Student: The target is Immunity protein 35 from Flavobacteriales: MLTEQQVIEIAEKYVKKRSAKSKYDLVILDNEAIKKPYGIIFFYNTKKYNDTRNDDDNTLLGNAPFLLENKTGNIVVFGTSKSEEYYIQEYEAGRFTNILGLNSSLE

The starting nanobody, numbered sequentially along its chain, is: QLQLVESGGGLVQAGGSMRLSCAASGTIEDYTMGWHRQAPGKQRELVAKIFVTATDYDDSVKGRFTISRDNTKNTVYLQMNSLKVEDTAVYYCAARDVFLGEEDYWGQGTQVTVSS

In silico complex, binder last:
Amino acid sequence: MLTEQQVIEIAEKYVKKRSAKSKYDLVILDNEAIKKPYGIIFFYNTKKYNDTRNDDDNTLLGNAPFLLENKTGNIVVFGTSKSEEYYIQEYEAGRFTNILGLNSSLE
Amino acid sequence: QLQLVESGGGLVQAGGSMRLSCAASGTIEDYTMGWHRQAPGKQRELVAKIFVTATDYDDSVKGRFTISRDNTKNTVYLQMNSLKVEDTAVYYCAARDVFLGEEDYWGQGTQVTVSS
């Protein structure tokens, strides 16, 4: 089981890697994370938006929230077309398939 | 392109121990590393995986097998204790970049044979 600090550090590394592949300086949004018994759901955007919280700076597309599972370190990428509540419900029901970690279904 | 090479397999008596090693051609810090096995006539199955300090094991090996990693040597280990005839299989090392999620990398496999 990963500690909360390890979960946060992995999430920051994920966002840093996505930032490096884009033209944007991306950061995890302060105070937006949702803690669950199975991990933490993170939100990210540009550093400018995080610093200003001005709706005019909220221009990023495709910045889907993601869950970092504390048992495995798997990253589960949600979508942007529905609410985060919708995706949380789908994950908890076992209907979610967008997982980036190594798993038992490798065949 | 990460390359994985397993070693340490061979013949062992039931109840014995064996340690498998998996040497990677590059840094493994950002990867979930795992051991899979395939017995004759069966599908390949996950045995153990590790990312950072998070480990997971198939129920059939819990308490007997231990996965570990040494990031400074780019090496993953599987310590197998209390071996059973049912553990006979080809054991494969596997890796997936946690952050990119693009492709799994596999070693060539090493045979483990447990005799009664």

Tutor: All structures and binding effects discussed here are computed predictions, and none is a measurement.

Student: What does D97G, in the binder's CDR3 loop, do?

Tutor: It comes out far behind the starting sequence in the prediction. Asp97 has no steady contact with the target, yet with glycine there the binder cannot be placed reliably. The contacts don't explain this, though a flexible glycine might loosen the loop.

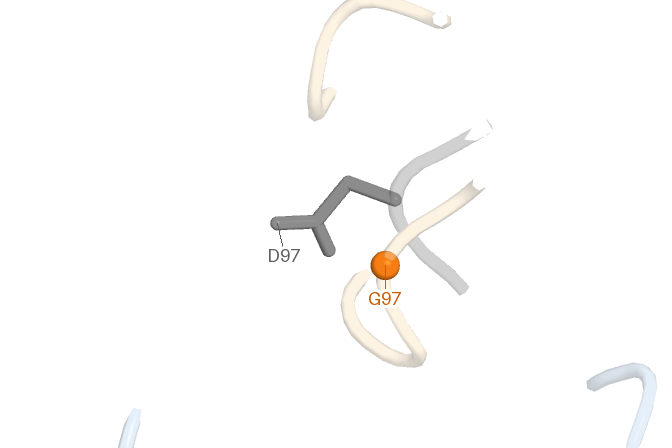
D97G, with the old side chain gray and the new residue orange; target residues, blue in close-ups, are too distant to be drawn here. Throughout, dashed lines are the polar contacts of just the one model drawn; only those that persist from model to model count as bonds in the text.

Student: What about R96T, next door?

Tutor: That is a large predicted loss. The binder's Arg96 hydrogen-bonds to the backbone of target Gly101 and lies against both that residue and Leu102. With threonine, no dependable binding arrangement emerges, probably because the short side chain cannot reach that target loop.

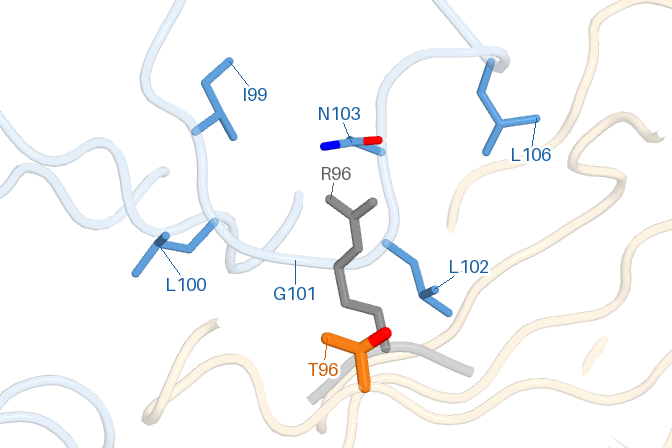
R96T beside target residues including Gly101, Leu102 and Leu106.

Student: How does T32W in CDR1 fare?

Tutor: It ranks about level, so the parent sequence, our best so far, stays unchanged. Thr32 rests against target Leu102, whereas tryptophan meets Thr72, Ser105 and Leu106 as the binder shifts. Binder Lys49 leaves Leu102 to touch Leu106 and hydrogen-bond to its backbone, and binder Arg96 gains a bond to the Ser105 backbone. The rearrangement seems to be an even trade.

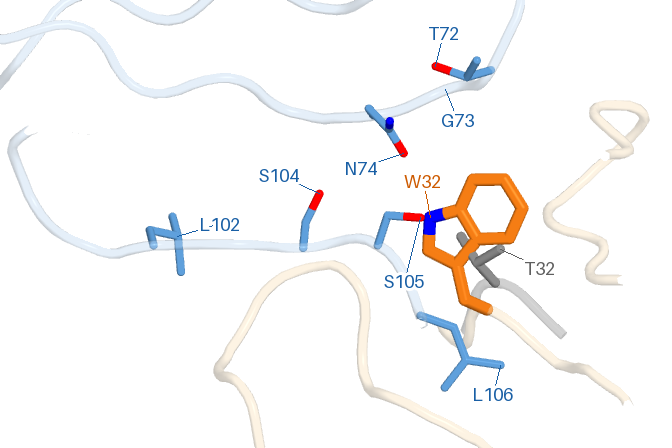
T32W with target residues including Thr72, Leu102, Ser105 and Leu106.

Student: And F99W in CDR3?

Tutor: This design ranks far lower. Phe99 nestles among the target's Ile10, Lys13, Tyr14 and Lys17, on a helix, and Ile75, on a strand. Those side chains, including the lysines' hydrocarbon stems, offer a good surface for a nonpolar ring. Tryptophan yields no convincing complex, which suggests that its larger ring doesn't fit.

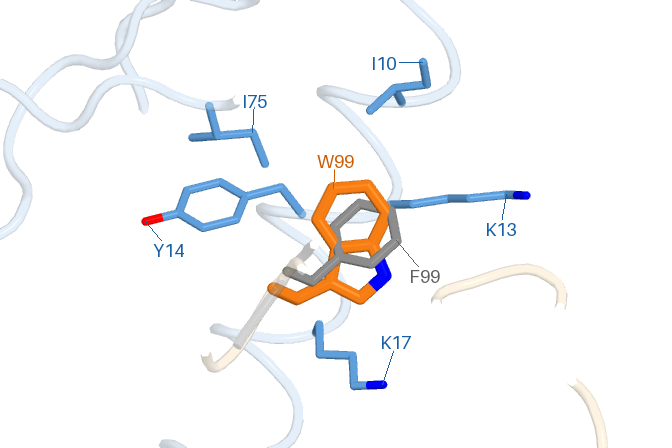
F99W among target Ile10, Lys13, Tyr14, Lys17 and Ile75.

Student: What happens with D30Y in CDR1?

Tutor: It comes out behind in the prediction. Asp30 forms salt bridges with target Lys13 and Lys17, and with tyrosine the binder's placement becomes uncertain. The likely cost is removing a negative charge from beside two positive ones.

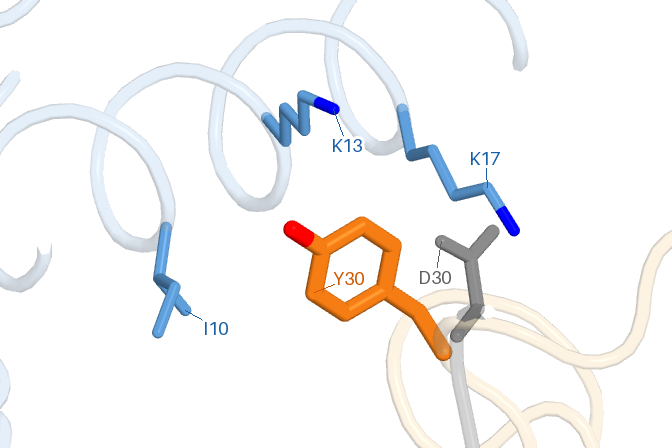
D30Y near target Ile10, Lys13 and Lys17.

Student: How about G101L in the binder's CDR3?

Tutor: The predicted loss is large. The binder's Gly101 makes no consistent target contact, and the leucine design has no trustworthy bound structure, so contacts offer no explanation. Perhaps the loop needs glycine's small size or its unusual backbone angles.

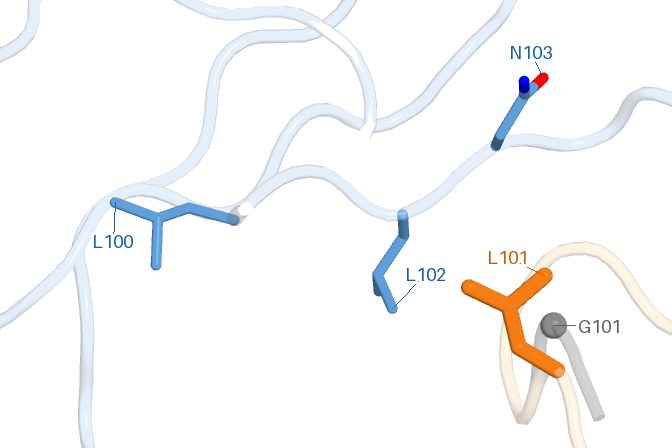
The binder's G101L with target Leu100, Leu102 and Asn103.

Student: Where does K49D, in CDR2, rank?

Tutor: Far lower than the parent sequence. Lys49 leans on target Leu102, while the aspartate design finds no clear position on the target. Lysine's long hydrocarbon stem can suit a leucine neighbour, and a short, negative side chain may not. Length and charge change together, so either could matter.

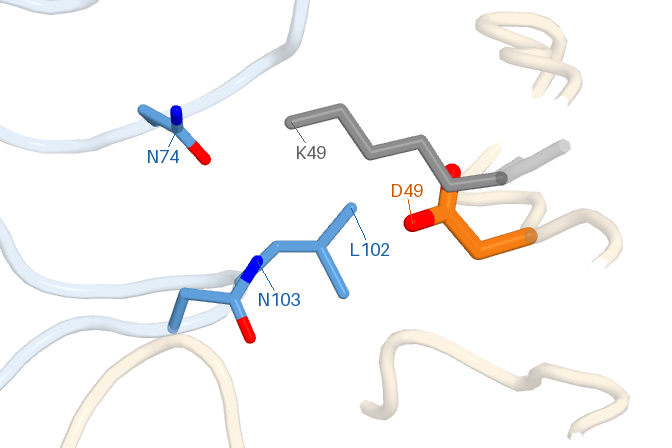
K49D alongside target Asn74, Leu102 and Asn103.

Student: What does F99K do?

Tutor: It also comes out far behind in the prediction, with no reliable docking. Lysine replaces the ring that covers target Ile10, Tyr14 and Ile75, and would bring a positive charge close to target Lys13 and Lys17. Both poorer packing and repulsion are plausible.

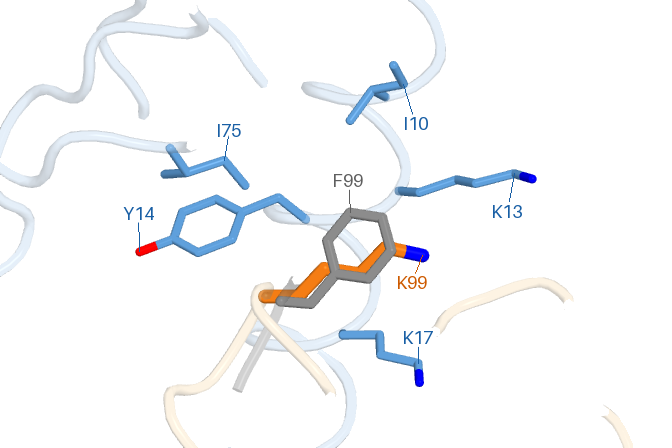
F99K with target Ile10, Lys13, Tyr14, Lys17 and Ile75.

Student: And T53D in CDR2?

Tutor: That is a predicted gain, and T53D enters the parent sequence. Threonine and aspartate both hydrogen-bond to Gln6 on a target helix, so the contacts alone don't account for the difference. A charged carboxylate may be a better hydrogen-bond acceptor for the glutamine's amide than a hydroxyl is.

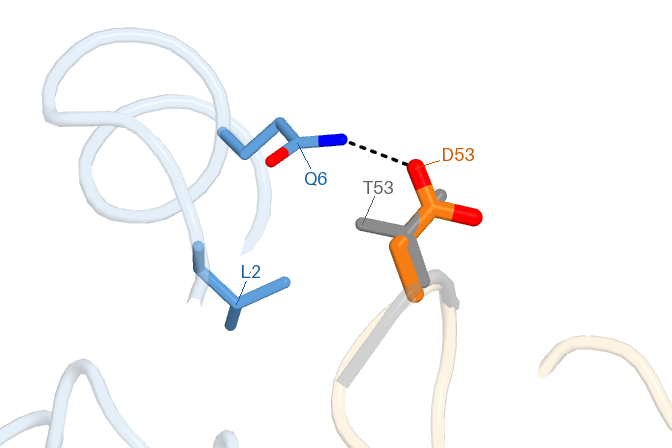
T53D next to target Leu2 and Gln6.

Student: What comes of V98N in CDR3?

Tutor: It ranks higher and is carried forward with T53D. Val98 makes a nonpolar contact with target Ile75, whereas asparagine hydrogen-bonds to the backbone of target Gly73. Valine's side chain cannot form such a bond, and here it appears to be worth more than the packing it replaces.

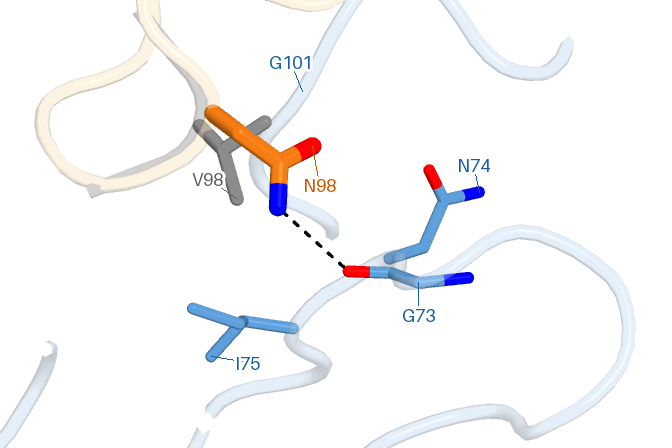
V98N near target Gly73, Asn74, Ile75 and Gly101.

Student: How does T32F fare on that parent sequence?

Tutor: It brings a large predicted loss. Phenylalanine keeps threonine's contact with target Leu102 and adds Thr72, Gly73 and Asn74. Binder Lys49 also picks up target Leu102, and binder Leu100 meets target Lys21. These additions don't explain a loss. The ring may cover polar groups without bonding to them, but size alone is a doubtful reason, since tryptophan ranks level in the starting sequence.

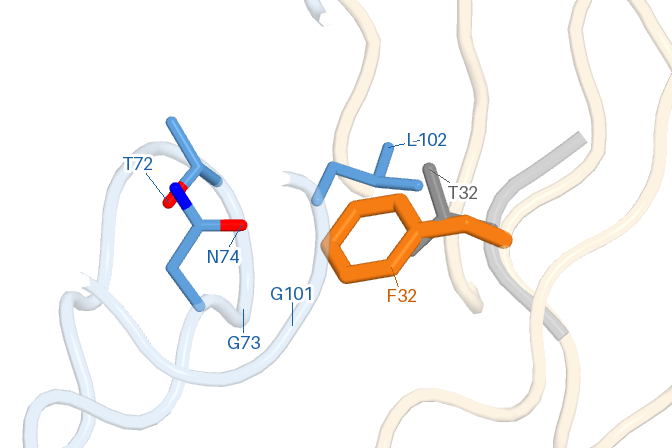
T32F with target Thr72, Gly73, Asn74, Gly101 and Leu102.

Student: What about D97Q?

Tutor: The design ranks far lower. Asp97 has no lasting partner on the target, but glutamine leaves the binding mode unresolved, as glycine does. Added flexibility is an unlikely account of both. Aspartate's charge or geometry may support the shape of CDR3, though the contacts don't show this.

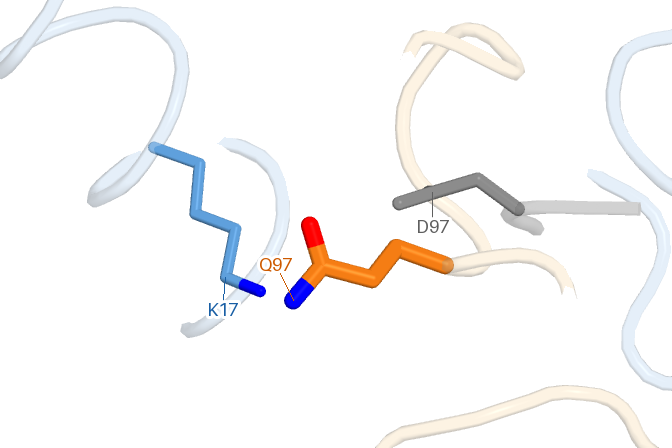
D97Q near target Lys17.

Student: And F99L?

Tutor: Leucine comes out far behind in the prediction. It still touches target Lys13, Tyr14 and Lys17 but loses Ile10 and Ile75, and a new salt bridge from binder Asp97 to Lys17 doesn't make up the difference. Taken with tryptophan and lysine, this suggests that the site needs phenylalanine's size and shape as well as its nonpolar character.

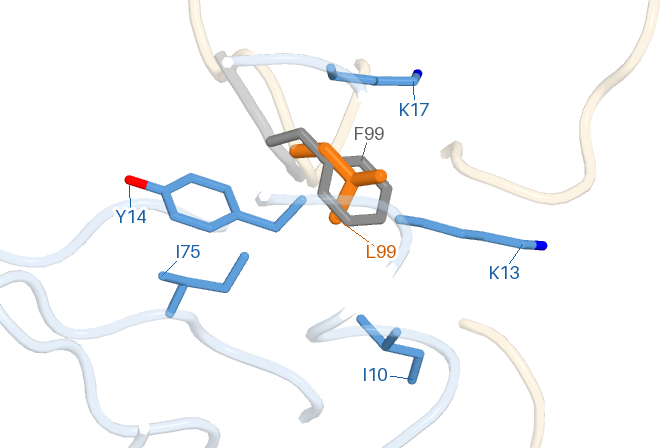
F99L amid target Ile10, Lys13, Tyr14, Lys17 and Ile75.

Student: What is the result of E29W in CDR1?

Tutor: A large predicted loss. Glu29's salt bridge with target Lys13 gives way to a ring lying against Glu9, Ile10 and Lys13, and the binder moves. Its Thr32 now meets target Ser105 and Leu106, and its His36 meets Leu106. Meanwhile, its Ala54 leaves target Leu2, and its Arg96 loses both target Leu102 and the bond to the Gly101 backbone. The new packing seems a poor exchange for the charge pair and the other lost contacts.

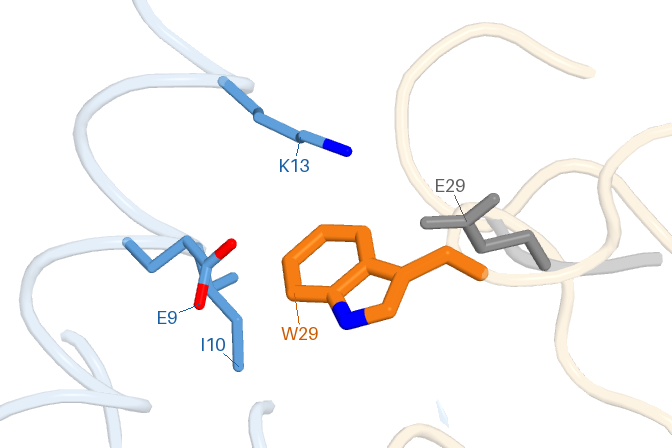
E29W beside target Glu9, Ile10 and Lys13.

Student: How does V52E in CDR2 do?

Tutor: It ranks lower than the parent sequence. Val52 sits against target Leu2 and Ile10, which glutamate only grazes. These two nonpolar side chains offer a carboxylate nothing in return for shedding water, which probably explains the preference for valine.

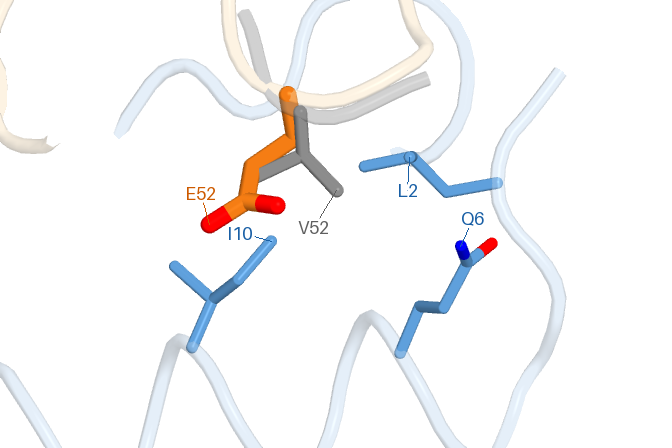
V52E with target Leu2, Gln6 and Ile10.

Student: What about D56N, also in CDR2?

Tutor: It comes out ahead in the prediction and joins the parent sequence. Asp56 has no persistent target contact, and asparagine only brushes target Lys71 and Thr72. Such light contact doesn't explain the gain. Removing a charge at the edge of the interface might lower the cost of displacing water, but that is a guess.

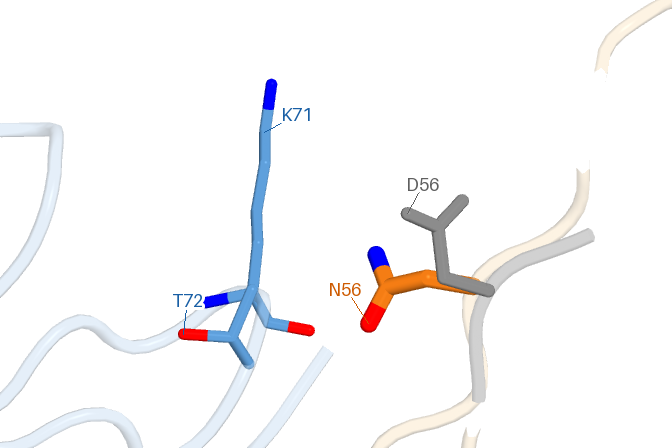
D56N near target Lys71 and Thr72.

Student: And D53L?

Tutor: That substitution ranks far lower, so Asp53 stays. Leucine loses the hydrogen bond to target Gln6 and makes only glancing contact with it and Leu2. Binder Leu46 gains a contact with target Leu106, apparently to little benefit. Since threonine and aspartate both bond to Gln6, position 53 seems to need a polar group.

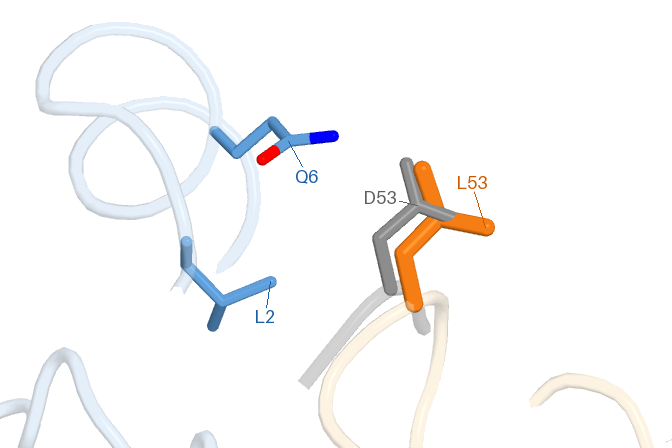
D53L beside target Leu2 and Gln6.

Student: Which design is best overall?

Tutor: T53D/D56N/V98N, which ranks far higher than the start and has a confidently predicted interface. Its sequence is: QLQLVESGGGLVQAGGSMRLSCAASGTIEDYTMGWHRQAPGKQRELVAKIFVDATNYDDSVKGRFTISRDNTKNTVYLQMNSLKVEDTAVYYCAARDNFLGEEDYWGQGTQVTVSS

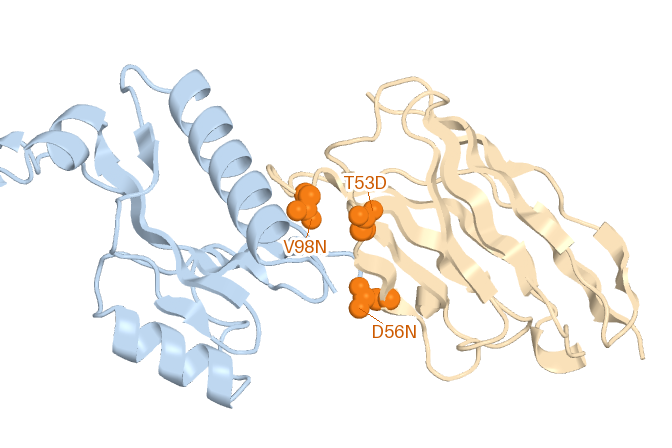
The whole final complex, with the target pale blue, the binder pale orange and the T53D/D56N/V98N side chains as orange spheres.

Student: So what does this target want from a binder?

Tutor: The predictions favor phenylalanine at binder position 99, fitted against target Ile10, Lys13, Tyr14, Lys17 and Ile75, and acidic residues at 29 and 30 to pair with the helix's lysines. Nonpolar Val52 suits target Leu2 and Ile10. Binder Phe51 and Ala54 share that patch, although no substitution tests them.

They also favor short polar side chains where a hydrogen-bond partner is available: aspartate at 53 for target Gln6, and asparagine at 98 for the backbone of target Gly73. At 56, asparagine is preferred to aspartate, for unclear reasons. Binder Lys49, which bonds to the backbone of target Leu106 in the final model, is worth keeping. So are binder Arg96, Asp97 and Gly101, even without steady target contacts in that model.

The predictions argue against aromatic rings in place of the acids at 29 and 30, negative charge at 49 or 52, leucine at 53, phenylalanine at 32, and tryptophan, leucine or lysine at 99. Matching charge, shape and hydrogen bonding appears to count for more than simply touching more of the target.